Designing a nanobody against a winged helix-turn-helix regulator

The target is a winged helix-turn-helix transcriptional regulator from Gemmatimonadota, with this sequence: MSGVPVESESPHVKETARMLRCLGHPVRLCILDLLERRGELTVGEIHDALDLEQAAASQHLNLMRDRGILARRKEGVNAYYRIGDDRALKVLACIRSGQP

Our starting nanobody, numbered sequentially along its chain, is: QVQLQESGGGLVQAGSSLRLACAATGSIEDVDAVGWYRQAPGKQRGMVAIIYFLGFIIYADSVKGRFTISRDNAKNTVYLQMNSLKPEDTATYYCHAGIFAGRRPRRGTYHYWGQGTQVTVSS

Predicted starting complex, target first:
């Protein structure tokens, strides 16, 4: 019998791997958890909640937005972040189900 | 309302260990993080360690490798294991529980504090 073809890479697998690499950071997982539980938050609310410098929080949020994991909307002078990728919610649910 | 009760403080010699406990009661389902803060005389209250709802942990640089925060969800208790204690660790240690701002429902941040427990480390 002939061998089974081996798939090396696909655009979907590469995109998913990039998203998972972004989520492979404790702070970014905490940001996901807060946003899922609390709804949308500003940079100020996130950096206060996580005891981060504002610049550090902005860097995490910008990376997560650039990857499509978060979405941002403006309302007046404030920018609000929310979860914008259902795959991130599935990752979060998996992490939560593994807790003791 | 969330009530926090600290225990485990005391007077010890440098190099010793202590374990603090913070038992939480009340409306604890919404708590986002539980942590330990400390305040030495004449100084501002500073973060020592925080454990978040998902179990991720942040430590102050001055305690990394010496202190360990942990959680027992069955007892609604958070612990701070303090090893290799130094005189500069002398402070009143406070348990803190945070319910952070949100839009589901809309609310501000709430902070709950215990009464504190004294840790004194003699040289």
């Amino acid at each position: 019998m002939s061998g089974v073809p081996v798939e090396s890479e696909s655009p979907h697998v590469k995109e998913t791997a990039r998203m998972l690499r972004c989520l492979g950071h404790p702070v970014r997982l905490c940001i996901l958890d807060l946003l899922e539980r609390r709804g949308e938050l500003t940079v100020g609310e996130i950096h206060d909640a996580l005891d981060l410098e504002q610049a550090a929080a902005s860097q995490h949020l910008n990376l997560m937005r650039d990857r499509g994991i978060l979405a941002r909307r403006k309302e007046g002078v404030n920018a609000y972040y929310r979860i914008g990728d259902d795959r991130a919610l599935k990752v979060l649910a998996c992490i939560r189900s593994g807790q003791p | 309302q969330v009530q926090l009760q600290e225990s485990g403080g005391g007077l010890v010699q440098a190099g010793s260990s202590l374990r603090l406990a913070c038992a939480a009661t009340g409306s604890i389902e919404d708590v986002d993080a539980v942590g330990w803060y400390r305040q030495a005389p004449g100084k501002q209250r500073g973060m020592v360690a925080i454990i978040y709802f998902l179990g991720f942990i942040i430590y102050a640089d001055s305690v990394k490798g010496r202190f360990t925060i942990s959680r027992d969800n069955a007892k609604n208790t958070v612990y701070l294991q303090m090893n290799s204690l130094k005189p500069e660790d002398t402070a009143t240690y406070y348990c803190h529980a945070g319910i952070f701002a949100g839009r589901r429902p809309r609310r501000g941040t709430y902070h709950y504090w215990g009464q504190g427990t004294q840790v004194t480390v003699s040289s």

All the structures and binding effects we discuss come from computation, and none from experiment.

Our first candidate combines Gly55Leu in the binder's CDR2 loop with Ile99Glu in CDR3. Gly55 only grazes the target's Gln99, and Ile99 its Arg38. The modelled interface deteriorates, so the starting design remains our reference, the best design so far. No reliable placement emerges. Added bulk or added charge could be responsible, but such faint contacts do not tell us which.

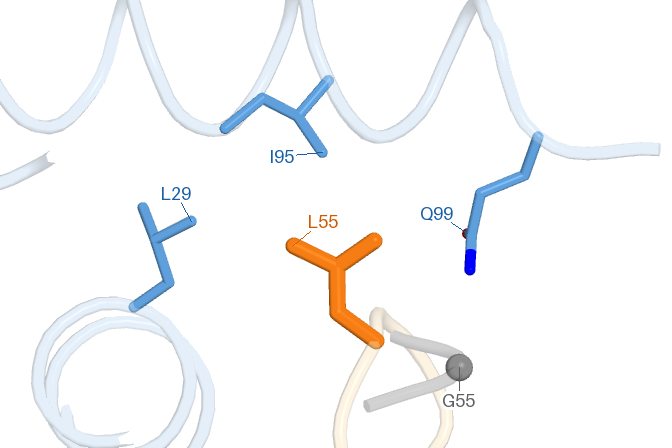
Gly55Leu is shown with the old side chain gray, the new one orange, and target residues Leu29, Ile95 and Gln99 blue. These views use one predicted model apiece and draw its polar contacts as dashes; the text counts only contacts that most of the models share.

Next comes Arg107Tyr in CDR3, replacing a positive charge that sits near the target's equally positive Arg38. This candidate is predicted to bind worse, and its position on the target becomes uncertain. Removing an apparent repulsion is not enough here, and the contacts leave the reason open.

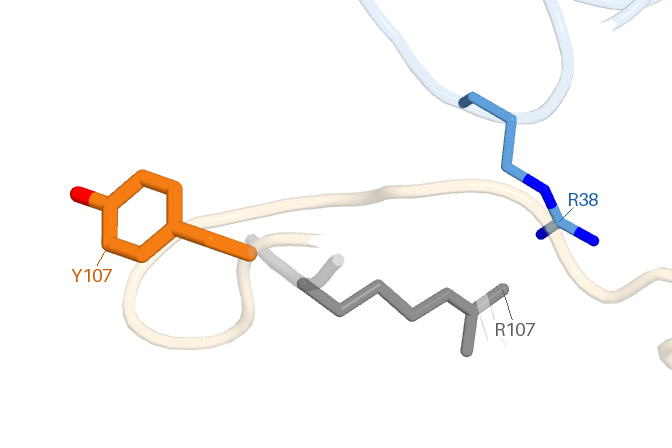
Arg107Tyr is overlaid on the reference pose beside target Arg38.

Now we pair Phe56Tyr in CDR2 with Gly102Asn in CDR3. Phe56 rests against Pro26, Leu29 and Cys30 on a target helix, while Gly102 brushes the target's Arg38 and Leu41. The modelled interface improves, and both substitutions enter the reference. Tyr56 lies against target Pro26, Val27 and Cys30, while Asn102 hardly meets Arg38. Elsewhere, the binder's Arg107 trades its proximity to Arg38 for a hydrogen bond to the backbone of target Glu40. Keeping an aromatic ring probably suits the largely nonpolar helix patch, but we cannot credit either substitution alone.

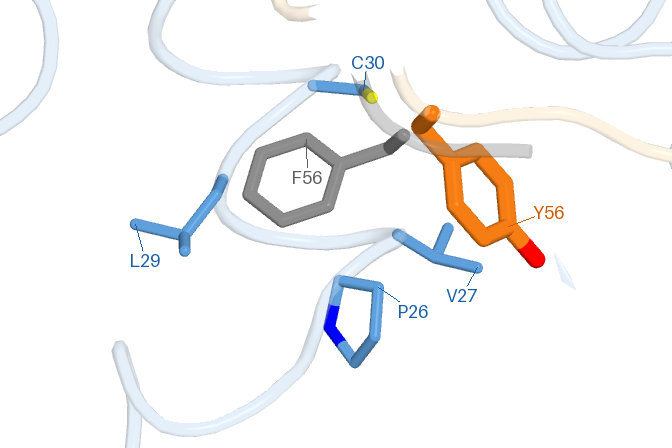
Phe56Tyr appears with target Pro26, Val27, Leu29 and Cys30.

In CDR1, Asp32Thr replaces a residue that touches the target's Leu34 and forms salt bridges with its Arg37 and Arg38. The prediction is for worse binding. Threonine keeps the Leu34 contact, but the salt bridges vanish and the binder shifts, losing the hydrogen bond from its Asp30 backbone to Arg38. The negative charge seems to anchor this loop against the target's arginines.

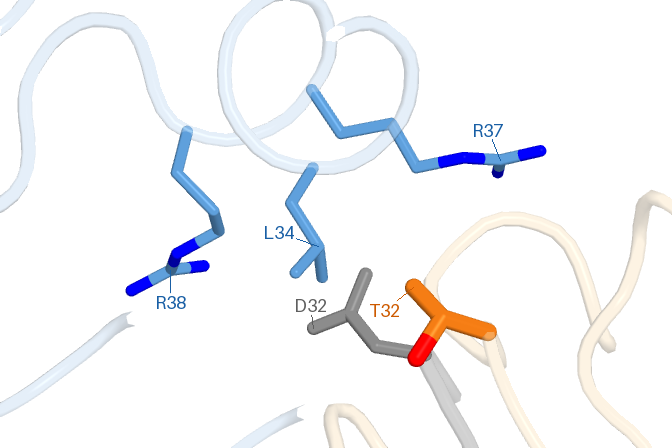
Asp32Thr is drawn with target Leu34, Arg37 and Arg38.

Another candidate couples Asp32Thr, at that same salt-bridging position, with Arg103Gln in CDR3, where the reference makes no lasting target contact. The modelled interface deteriorates, and no dependable arrangement is found. Losing the aspartate may be explanation enough, and the glutamine does not rescue it.

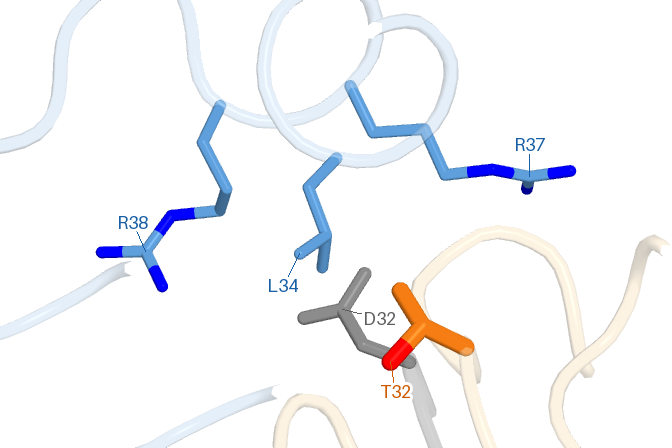
Asp32Thr in this paired candidate is shown near target Leu34, Arg37 and Arg38.

Back in CDR2, consider Leu54Gly. The leucine nestles against the target's Leu29, Asp33 and Leu92, and its backbone hydrogen-bonds to target Gln99. The candidate is predicted to bind worse and has no clear placement. Glycine removes the hydrophobic side chain and makes the backbone more flexible, and either effect could unsettle the loop.

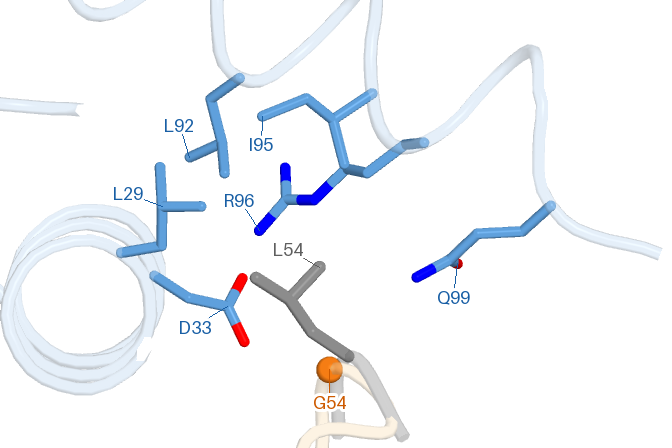
Leu54Gly is shown among target residues including Leu29, Asp33, Leu92 and Gln99.

Ile99Thr puts a smaller, polar residue where CDR3 skims the target's Arg38. Here the modelled interface deteriorates. Threonine actually makes fuller contact with Arg38, but the binder's Leu54 loses its hydrogen bond to target Gln99, and its Arg107 loses a hydrogen bond to target Glu40 and a salt bridge with Glu45. These losses plausibly outweigh the local gain.

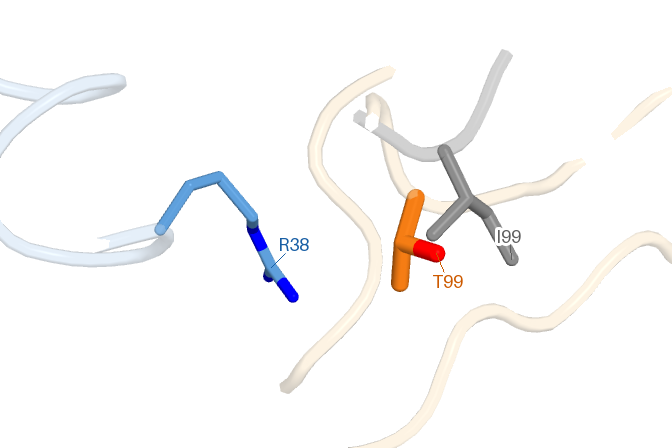
Ile99Thr appears beside target Arg38.

With Tyr52Met, we change a CDR2 residue that lies against the target's Ala49 and Leu50 and hydrogen-bonds to their backbone. This candidate is predicted to bind far worse, and it cannot be placed reliably. Methionine is hydrophobic but has neither the flat ring nor the hydroxyl, a combination that probably suits the end of this target helix.

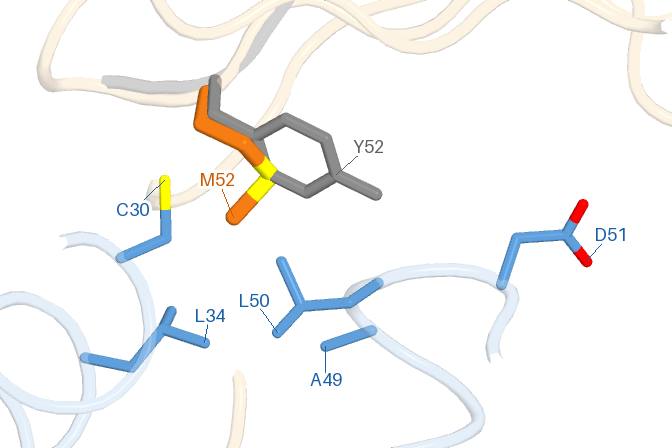
Tyr52Met is drawn with target Cys30, Leu34, Ala49, Leu50 and Asp51.

Asn102Gln lengthens a CDR3 side chain that only just reaches the target's Arg38. The modelled interface is essentially unchanged, and the reference keeps asparagine. Glutamine makes the same glancing contact, suggesting that little depends on the length of this amide.

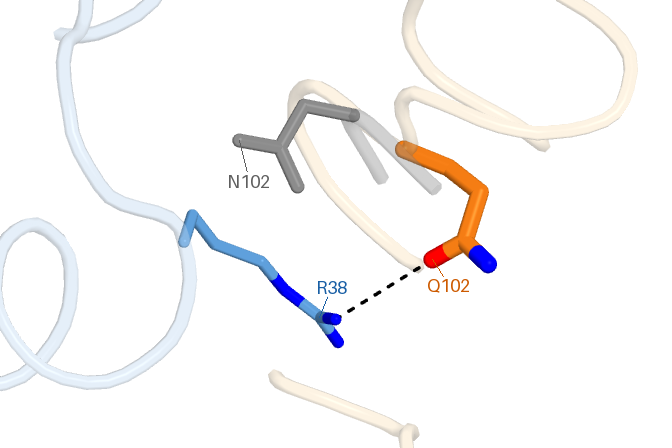
Asn102Gln is shown near target Arg38, with the old binder overlaid on the new pose.

Now take Leu54Gln together with Ile99Tyr. The leucine sits against target Leu29, Asp33 and Leu92, and the isoleucine at the fringe of target Arg38. The modelled interface deteriorates sharply, leaving no trustworthy pose. A polar amide may be a poor partner for the target's leucines, and tyrosine may crowd CDR3, but their effects cannot be separated.

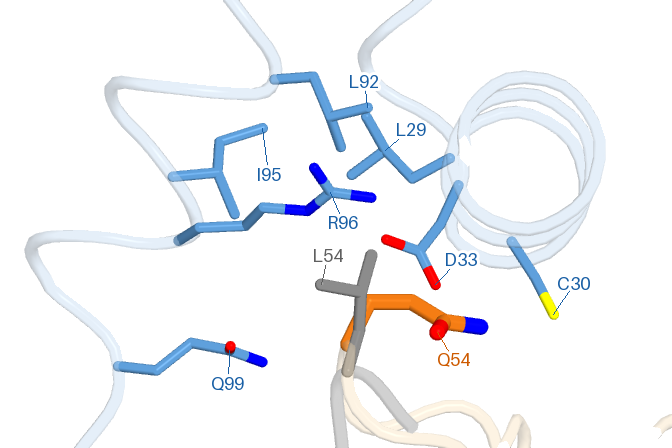
Leu54Gln appears with target residues including Leu29, Asp33 and Leu92.

Phe53Tyr adds a hydroxyl to a CDR2 residue that leans on the target's Arg37 and hydrogen-bonds through its backbone to target Gln99. The candidate is predicted to bind better and becomes the reference. Tyr53 gives up that bond but touches target Asp33 as well as Arg37, so a ring with a polar tip may suit this charged surface. Changes farther away could also matter. The binder's framework Tyr37 gains a hydrogen bond to target Asp51, and its Phe100 meets target Arg38 and Leu41, although its Tyr52 lets go of target Ala49.

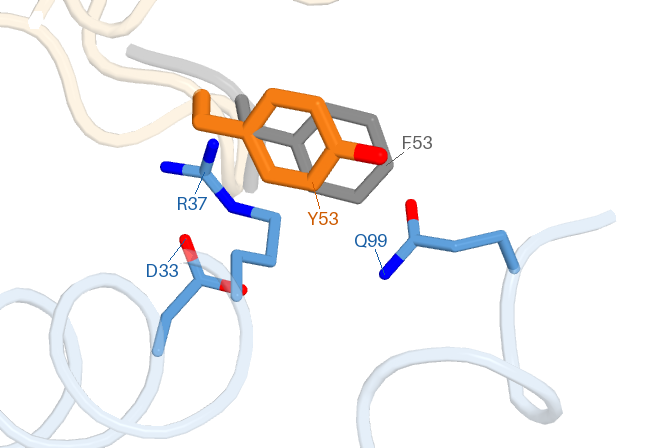
Phe53Tyr is shown with target Asp33, Arg37 and Gln99.

Tyr53Arg and Leu54Trp then alter neighbours that between them cover the target's Leu29, Asp33, Arg37 and Leu92. Predicted binding is far worse, with no settled position for the nanobody. The new arginine might be repelled by Arg37, and tryptophan might be too large for the leucine's site. Either or both could contribute.

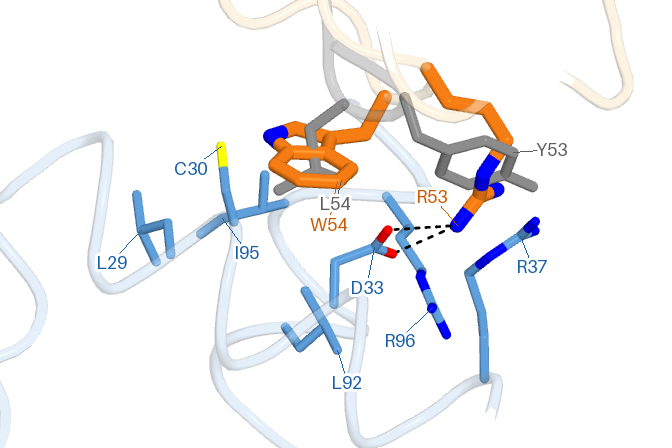
Tyr53Arg and Leu54Trp are drawn with target residues including Leu29, Asp33, Arg37 and Leu92.

Ala33Arg introduces a long, charged side chain in CDR1, where alanine has no consistent contact with the target. The modelled interface improves greatly, and we carry this substitution forward in the reference. Arg33 hydrogen-bonds to the backbone of target Asp48 and Ala49 and lies along Ala49, Leu50 and Asp51. The likely reason is that arginine spans a gap alanine cannot, bringing hydrogen-bond donors and positive charge to exposed carbonyls at an acidic helix end.

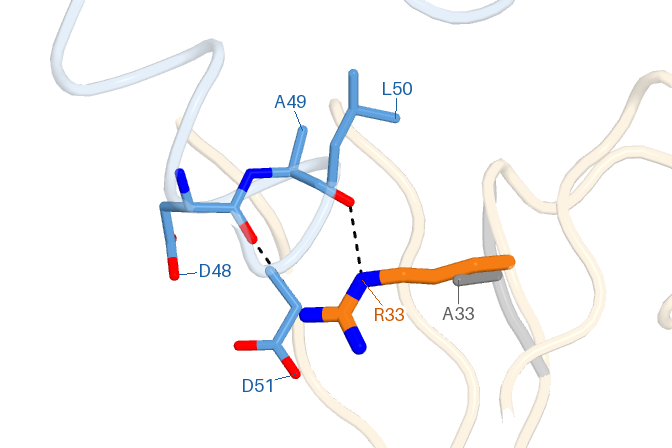
Ala33Arg appears beside target Asp48, Ala49, Leu50 and Asp51.

Nearby in CDR1, Asp30Glu changes a residue whose backbone hydrogen-bonds to the target's Arg38. Predicted binding stays about the same, so Asp30 remains. Glutamate preserves the charge and the bond, as we might expect when the contact runs through the main chain.

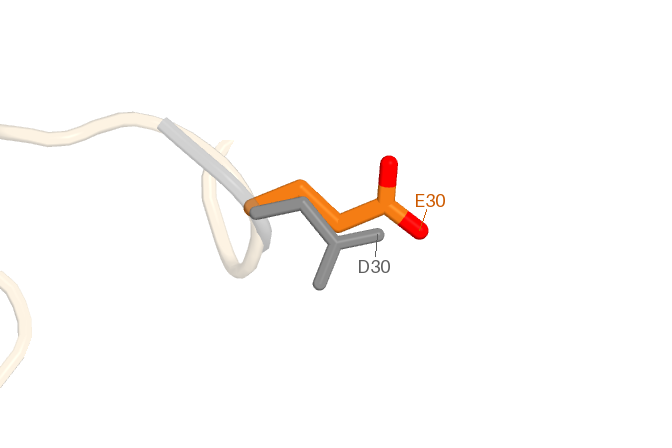
Asp30Glu is shown with no target residue close enough to draw.

Tyr56Asn exchanges the CDR2 ring covering target Pro26 and Cys30 for a short amide. The modelled interface deteriorates severely, and no convincing complex forms in the model. Since phenylalanine and tyrosine both sit on this patch, we can infer that it favors a broad aromatic surface.

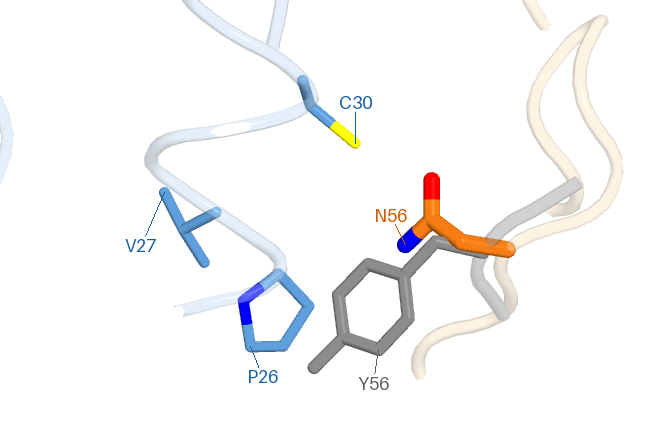
Tyr56Asn is overlaid on the reference pose near target Pro26, Val27 and Cys30.

Leu54Phe places an aromatic ring where the binder's leucine meets target Leu29, Asp33 and Leu92. The result is predicted to bind worse. Phenylalanine retains those contacts and the backbone bond to target Gln99, and even reaches target Ile95, so the contacts alone do not explain the loss. Perhaps leucine's branched shape fits with less strain.

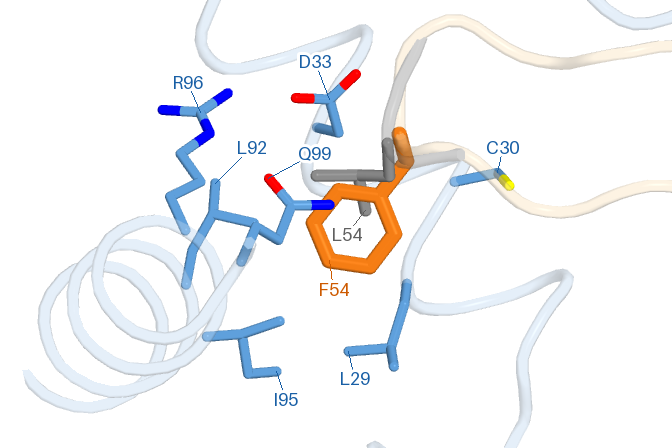
Leu54Phe is drawn among target residues including Leu29, Asp33, Leu92 and Ile95.

Phe100Tyr adds a hydroxyl to the CDR3 ring resting on the target's Arg38, Leu41 and Glu45. The modelled interface holds about level, and the reference keeps phenylalanine. Tyrosine touches the same residues, so its hydroxyl appears to add little.

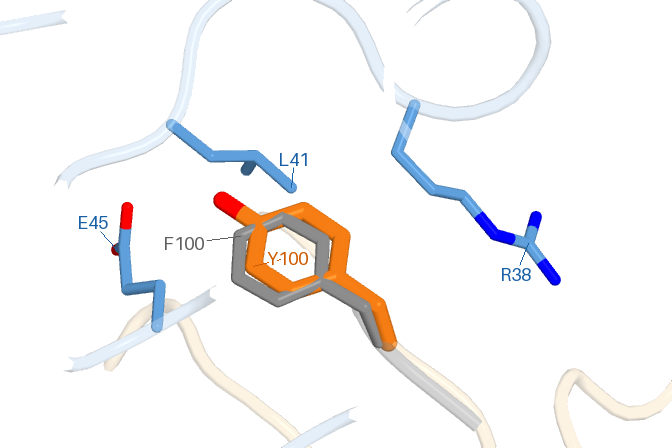
Phe100Tyr appears with target Arg38, Leu41 and Glu45.

The best design overall carries Ala33Arg, Phe53Tyr, Phe56Tyr and Gly102Asn. It has a confidently modelled interface and is predicted to bind far better than the start.

Its sequence is: QVQLQESGGGLVQAGSSLRLACAATGSIEDVDRVGWYRQAPGKQRGMVAIIYYLGYIIYADSVKGRFTISRDNAKNTVYLQMNSLKPEDTATYYCHAGIFANRRPRRGTYHYWGQGTQVTVSS

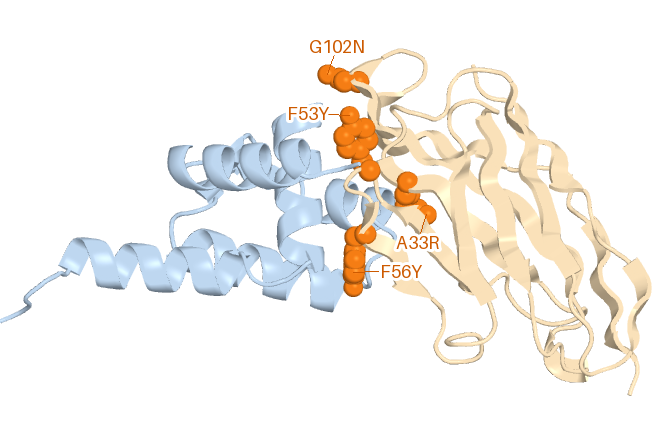
The whole final complex shows the target in pale blue, the binder in pale orange, and side chains that differ from the start as orange spheres.

So what does this target want from a binder? In CDR1, the predictions favor complementary charges, with Asp32 facing the target's Arg37 and Arg38, and Arg33 reaching the target backbone at Asp48 and Ala49. In CDR2, they favor tyrosine at 52 and 53, leucine at 54 against the target's Leu29 and Leu92, and an aromatic ring at 56 over its Pro26 and Cys30. In CDR3, they support keeping Ile99, either phenylalanine or tyrosine at 100, and Arg107 near the target's Glu40 and Glu45.

Conservative substitutions at binder positions 30 and 102 make little predicted difference. The changes to avoid, on these predictions, are removing the charge at 32 or 107, giving up the ring at 52 or 56, and making the side chain at 54 much smaller or bulkier, even when the extra bulk touches more of the target.